# Side-chain replacements in a minibinder against a Boseongicola ferritin-like protein

## The starting interface

The starting design was an 88-residue minibinder, modelled with its strands and loops against a largely helical surface of a ferritin-like domain-containing protein from unclassified Boseongicola. All structures and binding effects were computed rather than measured.

Starting design: GPDDATIRVFIEPADDDDVVLPVVAPLSAAGARVTIDGVPAEAVEEDDEHVHYQARRRRADVDYKARFRAVIDKVDGDVIDVDLPARR

Target, possibly one domain of the protein: MAHEDVIALLARAEEKYHLKIFENICERTVRDLPLRDRLKVIGRAVMERTDYEGYVLGRRLVSAGEEMDRPC

Predicted complex (target, then binder):
Amino acid sequence: MAHEDVIALLARAEEKYHLKIFENICERTVRDLPLRDRLKVIGRAVMERTDYEGYVLGRRLVSAGEEMDRPC
Amino acid sequence: GPDDATIRVFIEPADDDDVVLPVVAPLSAAGARVTIDGVPAEAVEEDDEHVHYQARRRRADVDYKARFRAVIDKVDGDVIDVDLPARR
């Protein structure tokens, strides 16, 4: 998935599920994370705490963040 | 088992009188016979990690339910039988 597509997907998730994402998570702390970690944190929150569309979207975000994990 | 922990059941609108119950299951459950409270669920999609099933129910039959019993009779003979809340 292209970098621009990942950023757009993350923005869509944050827009649609903002209240659910940040019920238990500090918004400022998440925004200060590297993109890899933001994808995993936001993706997991959306995947675990929202509806079916959110599960599908969150799964994609987590997968994108996991693809950025590379051992040196 | 570990497969039991990955099962998810949802409630999604369909029509004025109906809802759909998506069921997300591990890929090991591809080709399975799936029921939700005894109602058959049909395979509708697979992604890289999951197979997705769907059952249709009357809204009135599910509005009050806190939990659903998902039974997944896998091709290899293993059975997943879980009782879980559905996400709305």

The interface centred on target Y52, which lay against binder residues F10 and E12 in strand 1, P22 and V24 in strand 2, and H52 in strand 5. Binder F10 and V24 also reached target Y55. In the binder's loops, E49 formed a salt bridge with target R59, and R87 hydrogen-bonded to the backbone of target M47 and E48.

Each mutant was made from, and compared with, the baseline, meaning the best design up to that point. Residues below belong to the binder unless marked as the target's.

## The loop beside target R59 and the strands over target Y52

The replacements E49→L, in a loop, and H50→R, in strand 5, were expected to hurt binding. E49 had paired with target R59, while H50 only grazed target Y55 and R59. Removing an acid and adding a positive charge near that arginine may have been unfavourable, but the mutant could not be placed reliably, and the baseline stood.

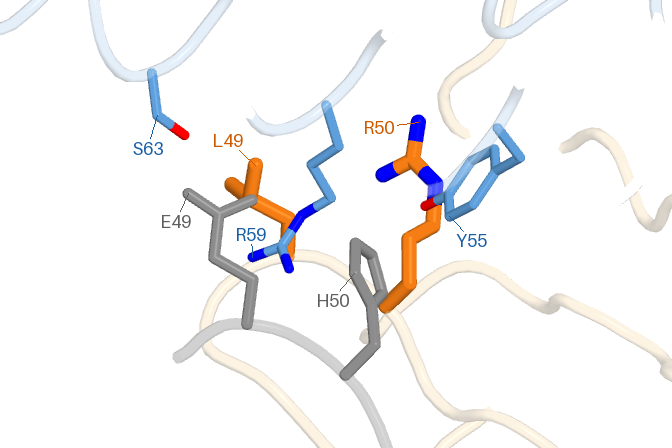
E49→L and H50→R beside target Y55, R59 and S63, with old side chains in gray, new ones in orange and target residues in blue. In every panel, a dashed line is a polar contact in that particular model; only those that persist from model to model count as bonds in the text.

A mutant combining T6→E, E12→Q, P22→L and R88→Q was expected to help, and it became the baseline. Glutamine lost the hydrogen bond from E12 to the backbone of target Y52 but kept the packing, and it plausibly relieved repulsion from nearby target D51. L22 lay against target Y52, as proline had. Position 6 made no steady contact and position 88 only brushed target D51, though no replacement could be credited individually.

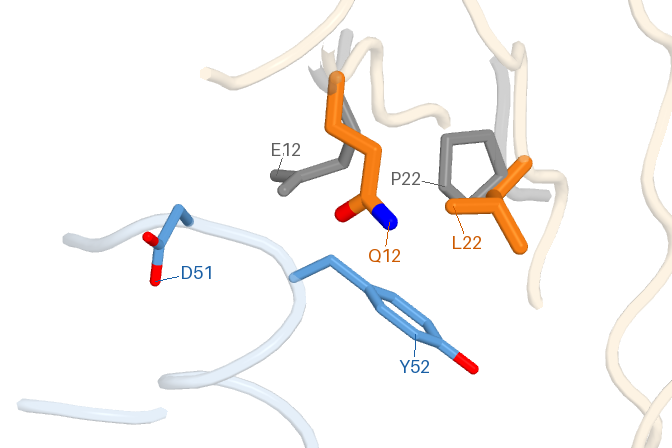
E12→Q and P22→L with target D51 and Y52.

## The loops and strands facing target residues 47 to 63

Together, the loop replacements D47→Y, D48→W, R87→D and Q88→K were expected to hurt greatly. In the baseline, D48 formed a salt bridge with target R59, and R87 bonded to the backbone of target M47 and T50. Aspartate cannot donate arginine's hydrogen bonds and might also repel target E48, but no dependable pose emerged to show this.

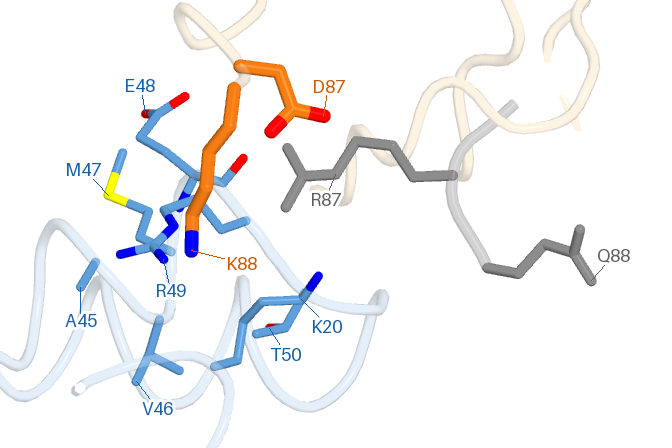
R87→D and Q88→K superimposed on the baseline pose, near target M47, E48 and T50.

Q12→S, E45→K, D48→Y and E49→Q were expected to make little difference and were not kept. Both D48 and E49 lost their salt bridges to target R59, and S12 retained only a glancing contact with target Y52. K45, in strand 4, remained marginal. New packing of Y48 against target R60 and S63 may have compensated, as may the removal of an acid from beside target E66.

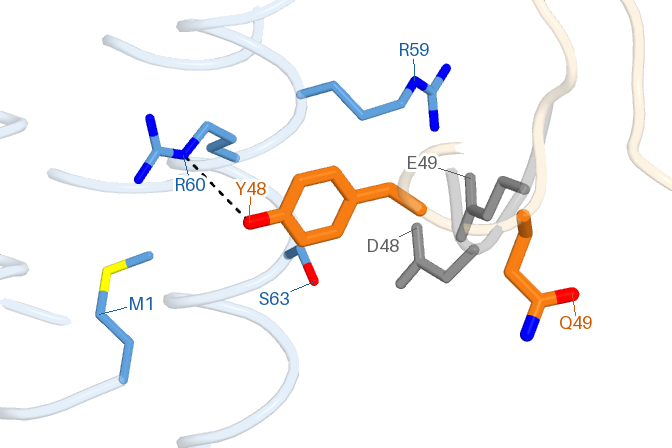
D48→Y and E49→Q with target R59, R60 and S63.

With Q12→F, E49→N and R87→Y, binding was expected to be badly hurt, and the binder's position became uncertain. The original residues had engaged target Y52, R59 and the backbone around M47, respectively, so separate parts of the interface changed at once. Because the salt bridge at position 49 had been dispensable in the preceding mutant, the aromatic replacements were the likelier causes.

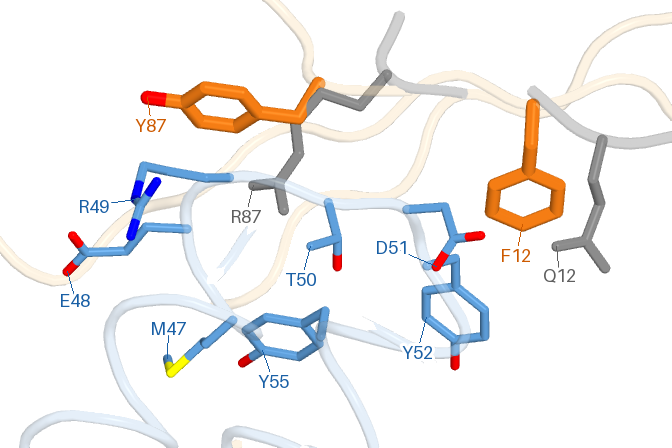
R87→Y and Q12→F with target M47, E48, T50 and Y52.

The set I11→L, Q12→D, A25→P and P26→A was expected to hurt severely. Of these strand residues, only Q12 had steadily touched the target, at its Y52, and the mutant had no reliable placement. Aspartate would return a negative charge to the neighbourhood of target D51, while moving a proline could have distorted strand 2.

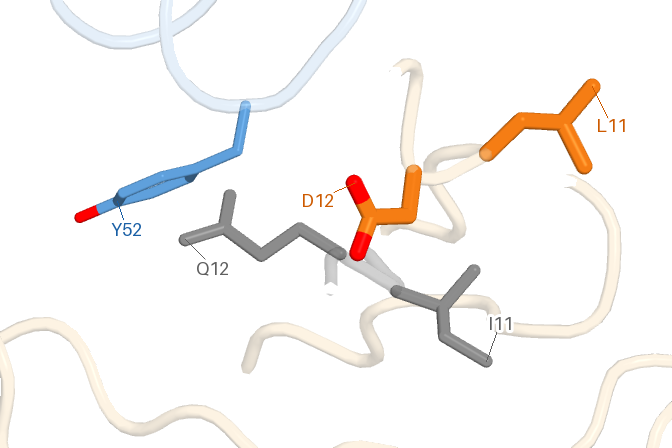
Q12→D and I11→L with target Y52.

Combining R8→H, L22→V, R87→Y and Q88→Y was expected to hurt markedly. R8, in strand 1, had formed a salt bridge with target E48, against which R87 also rested, and L22 had covered part of target Y52. The new contacts could not be assigned, but removing both arginines plausibly left that target glutamate without a charged partner.

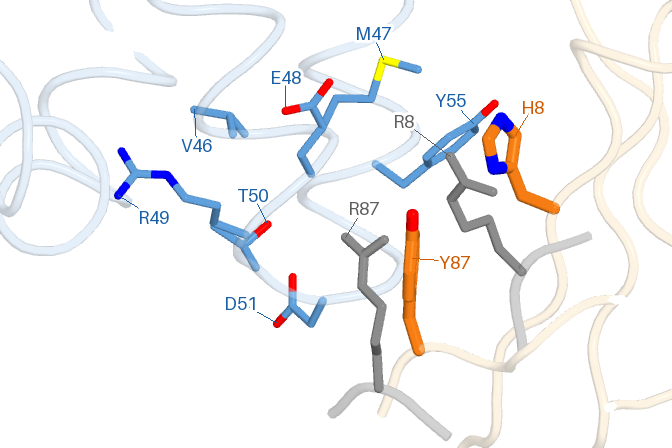
R87→Y and R8→H with target M47, E48, T50 and Y55.

## The surface around target Y55 and R59

E49→L and H50→R, now made on the baseline carrying E6, Q12, L22 and Q88, were expected to help greatly and were carried forward. Leucine exchanged the salt bridge with target R59 for packing against that residue, whose long side chain offers a nonpolar surface, and removed a negative charge near target E66. R50 kept the hydrogen bond to target Y55 that H50 made in this baseline, despite lying near the like-charged target R59. In addition, D47 gained a hydrogen bond to target Y55, D48 bonded to target S63, and H52 settled against target Y55.

The same pair had been unfavourable in the starting design. Its value therefore appeared to depend on the replacements adopted in between, which may have steadied the rest of the interface.

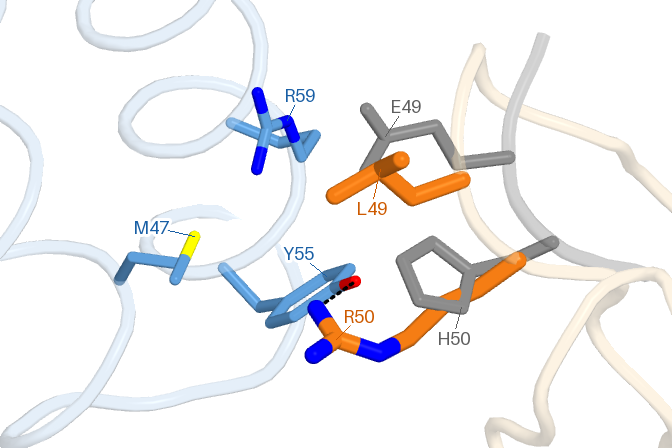
H50→R and E49→L with target M47, Y55 and R59.

The pair D47→E and R50→E was expected to hurt substantially. Both original residues had hydrogen-bonded to target Y55, and D47 also lay against target R59. No settled pose was obtained, but lengthening one side chain and reversing the other's charge could have disrupted those bonds and crowded an already acidic loop with negative charge.

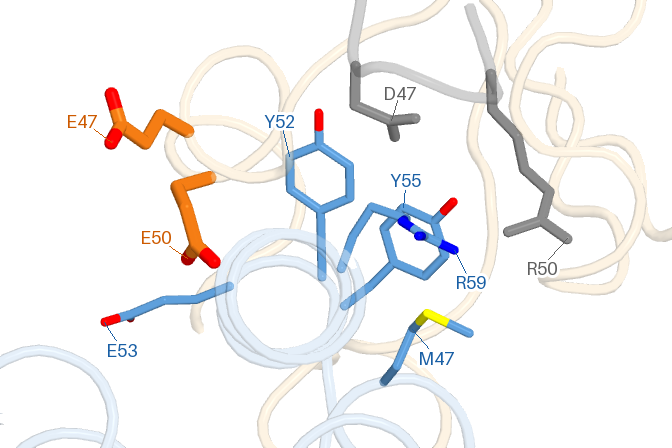
D47→E and R50→E superimposed on the baseline pose, near target Y52, Y55 and R59.

## The target backbone from M47 to T50

A mutant carrying F10→L, D48→G and R87→V was expected to hurt binding heavily, and its contacts could not be established. F10 had spanned target D51, Y52 and Y55, D48 had engaged target R59 and S63, and R87 had bonded to the backbone of target M47, E48 and T50. Each new side chain was smaller, so lost reach and lost polar bonds probably contributed.

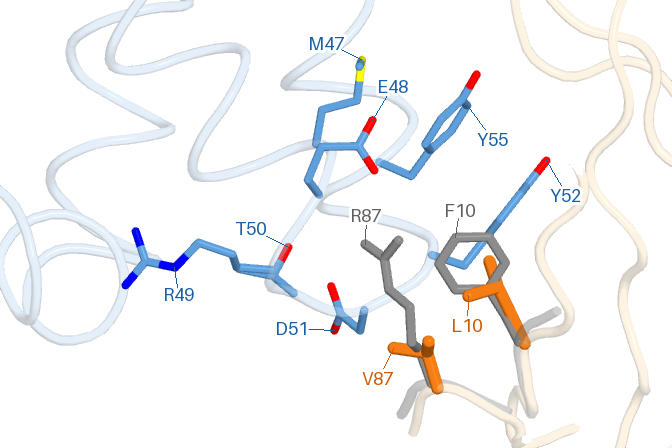
R87→V and F10→L superimposed on the baseline pose, near target M47, E48, Y52 and Y55.

Made together, L49→Q and R87→Y were expected to hurt greatly. Glutamine put a polar group where leucine had rested on target R59. Tyrosine lacks the flexible, charged side chain with which R87 both bonded to the target backbone and paired with target E48. Q49 had been tolerated in an earlier combination, which pointed towards position 87, although the mutant gave no trustworthy pose.

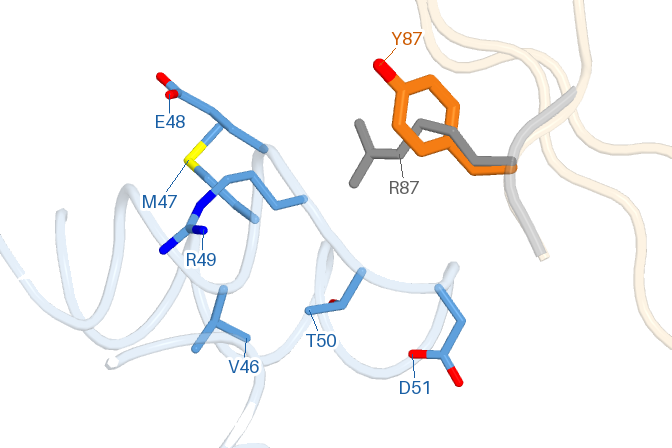
R87→Y beside target V46 to D51.

R8→N, D47→L, R50→V and R87→Y were jointly expected to hurt severely, leaving the complex poorly defined. Both arginines that paired with target E48 were removed, and the side chains bonded to target Y55 became hydrocarbons. Either loss might have accounted for the result.

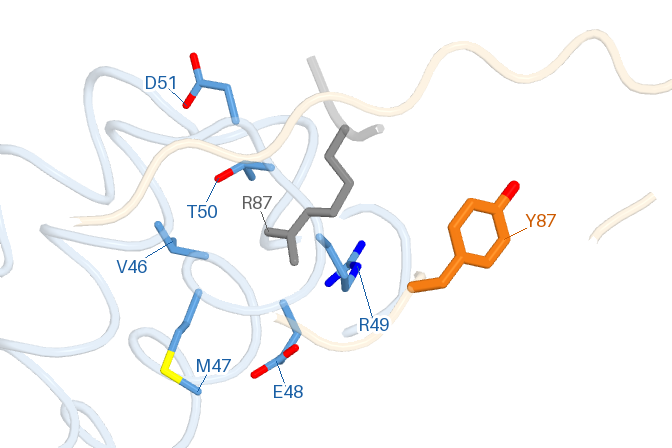
R87→Y superimposed on the baseline pose, beside target V46 to D51.

## The target tyrosines and their surroundings

The combination I7→V, A30→E and E45→A was expected to help and became the baseline. Loop positions 7 and 30 had no steady target contact before or after, and position 45, in strand 4, only skimmed target Y52. Elsewhere, R50 gained packing against target Y55, while D48 came near the like-charged target E66. The replaced residues' own contacts did not explain the gain, which may have been indirect.

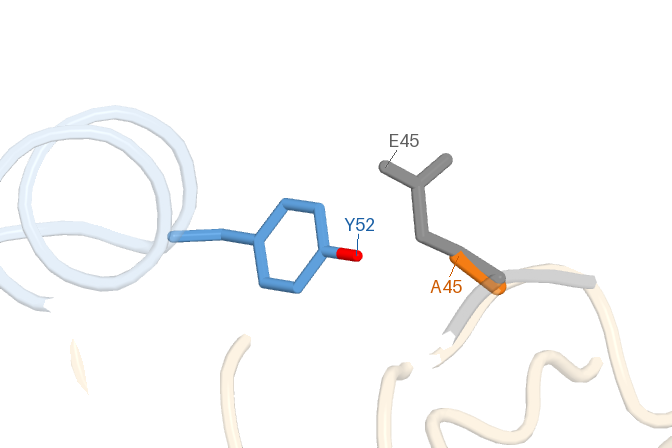
E45→A with target Y52.

Introducing R8→I, Q12→E, L49→D and R50→Q was expected to hurt. I8 traded the salt bridge with target E48 for packing against target Y55, and E12 regained its bond to the backbone of target Y52 along with its proximity to target D51. Target R59 acquired salt bridges from D49 and D47 and a hydrogen bond from Q50, which still engaged target Y55. However, V24 lost its packing against target Y52, and D47 its hold on target Y55. The added polar contacts apparently did not offset these losses and the renewed repulsion.

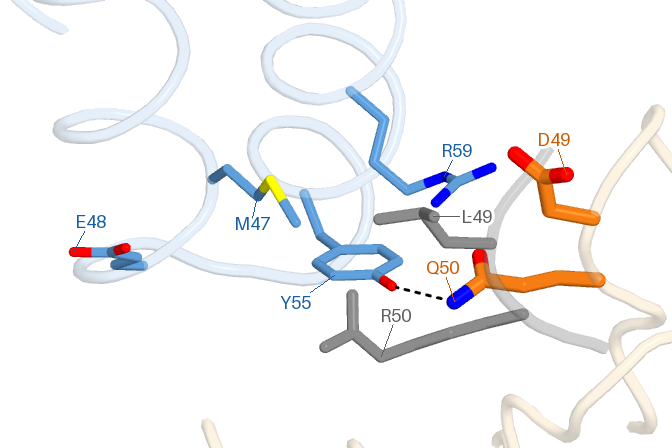
R50→Q and L49→D with target M47, E48, Y55 and R59.

With Q12→E, L22→E, R50→Q and Q88→K, binding was expected to be badly hurt, and no reliable arrangement was found. E12 and Q50 had been compatible with a defined pose in the preceding mutant, and position 88 was peripheral. Suspicion therefore fell on E22, which put a charge where leucine had lain against target Y52.

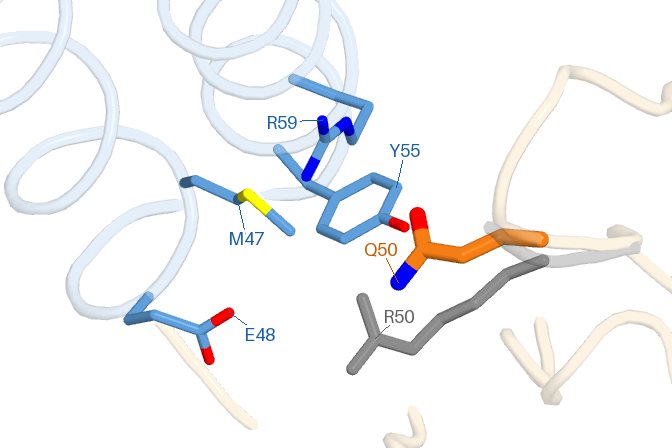
R50→Q superimposed on the baseline pose, near target Y55 and R59.

F10→A paired with L49→K was expected to hurt substantially. Alanine removed the ring that had covered target D51, Y52 and Y55, and lysine introduced a positive charge at a position facing target R59. Both a packing gap and repulsion were plausible, but the binder's placement was too uncertain to reveal either.

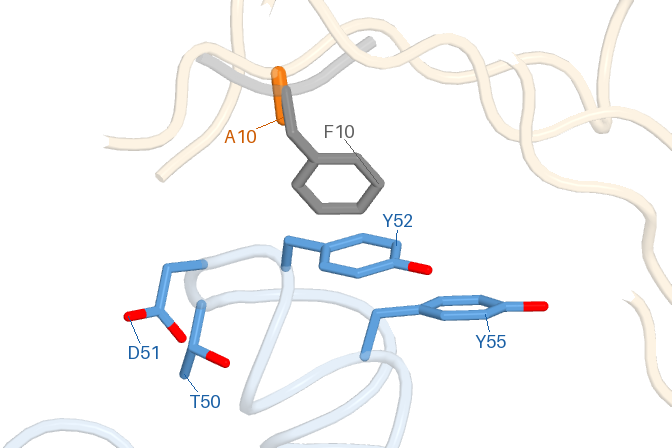
F10→A superimposed on the baseline pose, near target D51, Y52 and Y55.

The replacements R8→T, R50→L, H52→N and R87→D were expected to hurt markedly and yielded no dependable complex. In strand 5, R50 had hydrogen-bonded to target Y55 and H52 to target Y52, each also packing against its partner. Altering these while removing both arginines beside target E48 probably undermined the centre and the edge of the interface together.

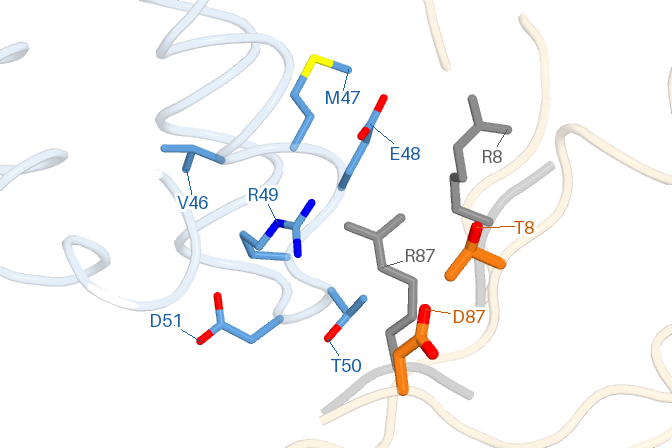
R87→D and R8→T with target M47, E48 and T50.

In combination, D47→E, D48→N and R50→L were expected to hurt greatly. E47 left target Y55 for a salt bridge with target R60. N48 still contacted target R59 but lost its salt bridge there and its bond to target S63. L50 lay against target Y55 and R59 without hydrogen bonding, while L49 lost its packing against target R59 and H52 against target Y55. This suggested that the network around target Y55 was worth more than the contacts that replaced it.

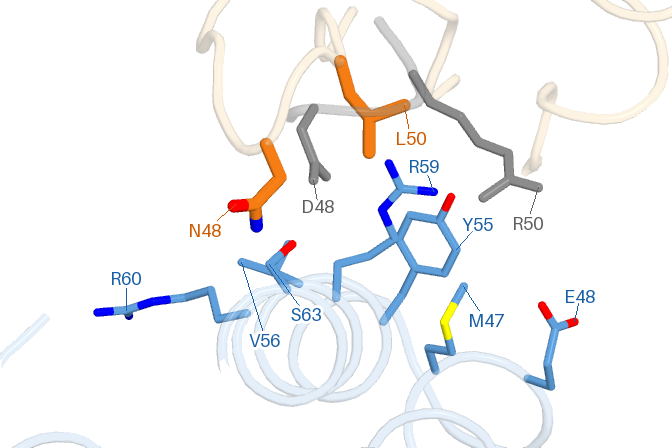
D48→N and R50→L with target Y55, R59, R60 and S63.

A mutant with V24→Y and A45→R was expected to hurt and was not kept. Valine had touched both target Y52 and Y55, whereas Y24 met only the latter, and R45 found no steady partner. R8, D47 and L49 gained contacts, but H52 lost its hydrogen bond to target Y52, D48 its bond to target S63, and L49 its packing against target R59. The bulkier residue in strand 2 may have shifted how the binder sat.

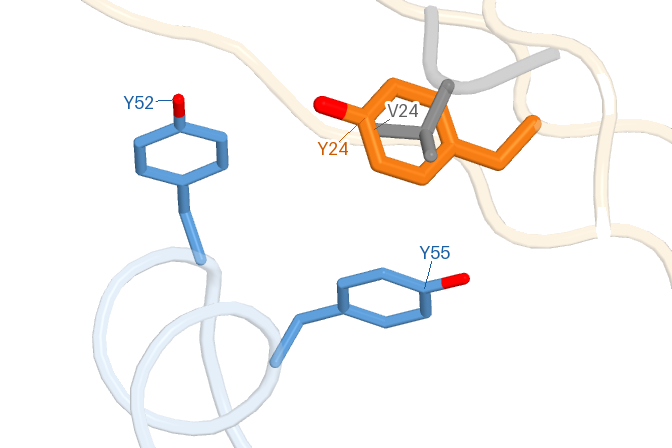
V24→Y with target Y52 and Y55.

## The interface as a whole

The best design carried T6→E, I7→V, E12→Q, P22→L, A30→E, E45→A, E49→L, H50→R and R88→Q. Together these were expected to help binding greatly relative to the start, and the interface was predicted with confidence.

Final design: GPDDAEVRVFIQPADDDDVVLLVVAPLSAEGARVTIDGVPAEAVAEDDLRVHYQARRRRADVDYKARFRAVIDKVDGDVIDVDLPARQ

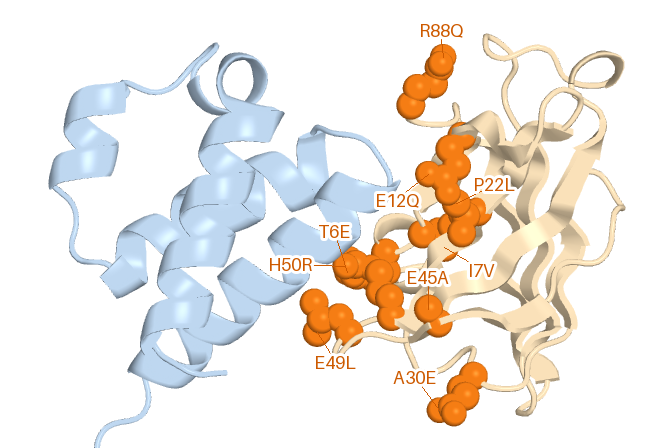
The final complex, with the target in pale blue, the binder in pale orange and side chains that differ from the start as orange spheres.

The predictions favoured covering target Y52 and Y55 with an aromatic F10, aliphatic L22 and V24, and H52, while D47, R50 and H52 supplied hydrogen bonds to these tyrosines. Near target D51, they favoured a neutral polar residue at position 12. Beside target R59, they favoured L49 together with R50, though only after other replacements were in place. D48 linked target R59 and S63, but tyrosine was tolerated there in one combination. Around target E48, they favoured arginine at position 8 for a salt bridge and at position 87 for bonds to the target backbone. Every mutant lacking R87 fared far worse, although it was never replaced alone.

The predictions argued against combinations that put acids at positions 12 or 22, shrank F10, enlarged V24, or removed R8, R50 or R87. Above all, they favoured preserving the packing and hydrogen bonds around the target's tyrosines over gaining salt bridges to its arginines.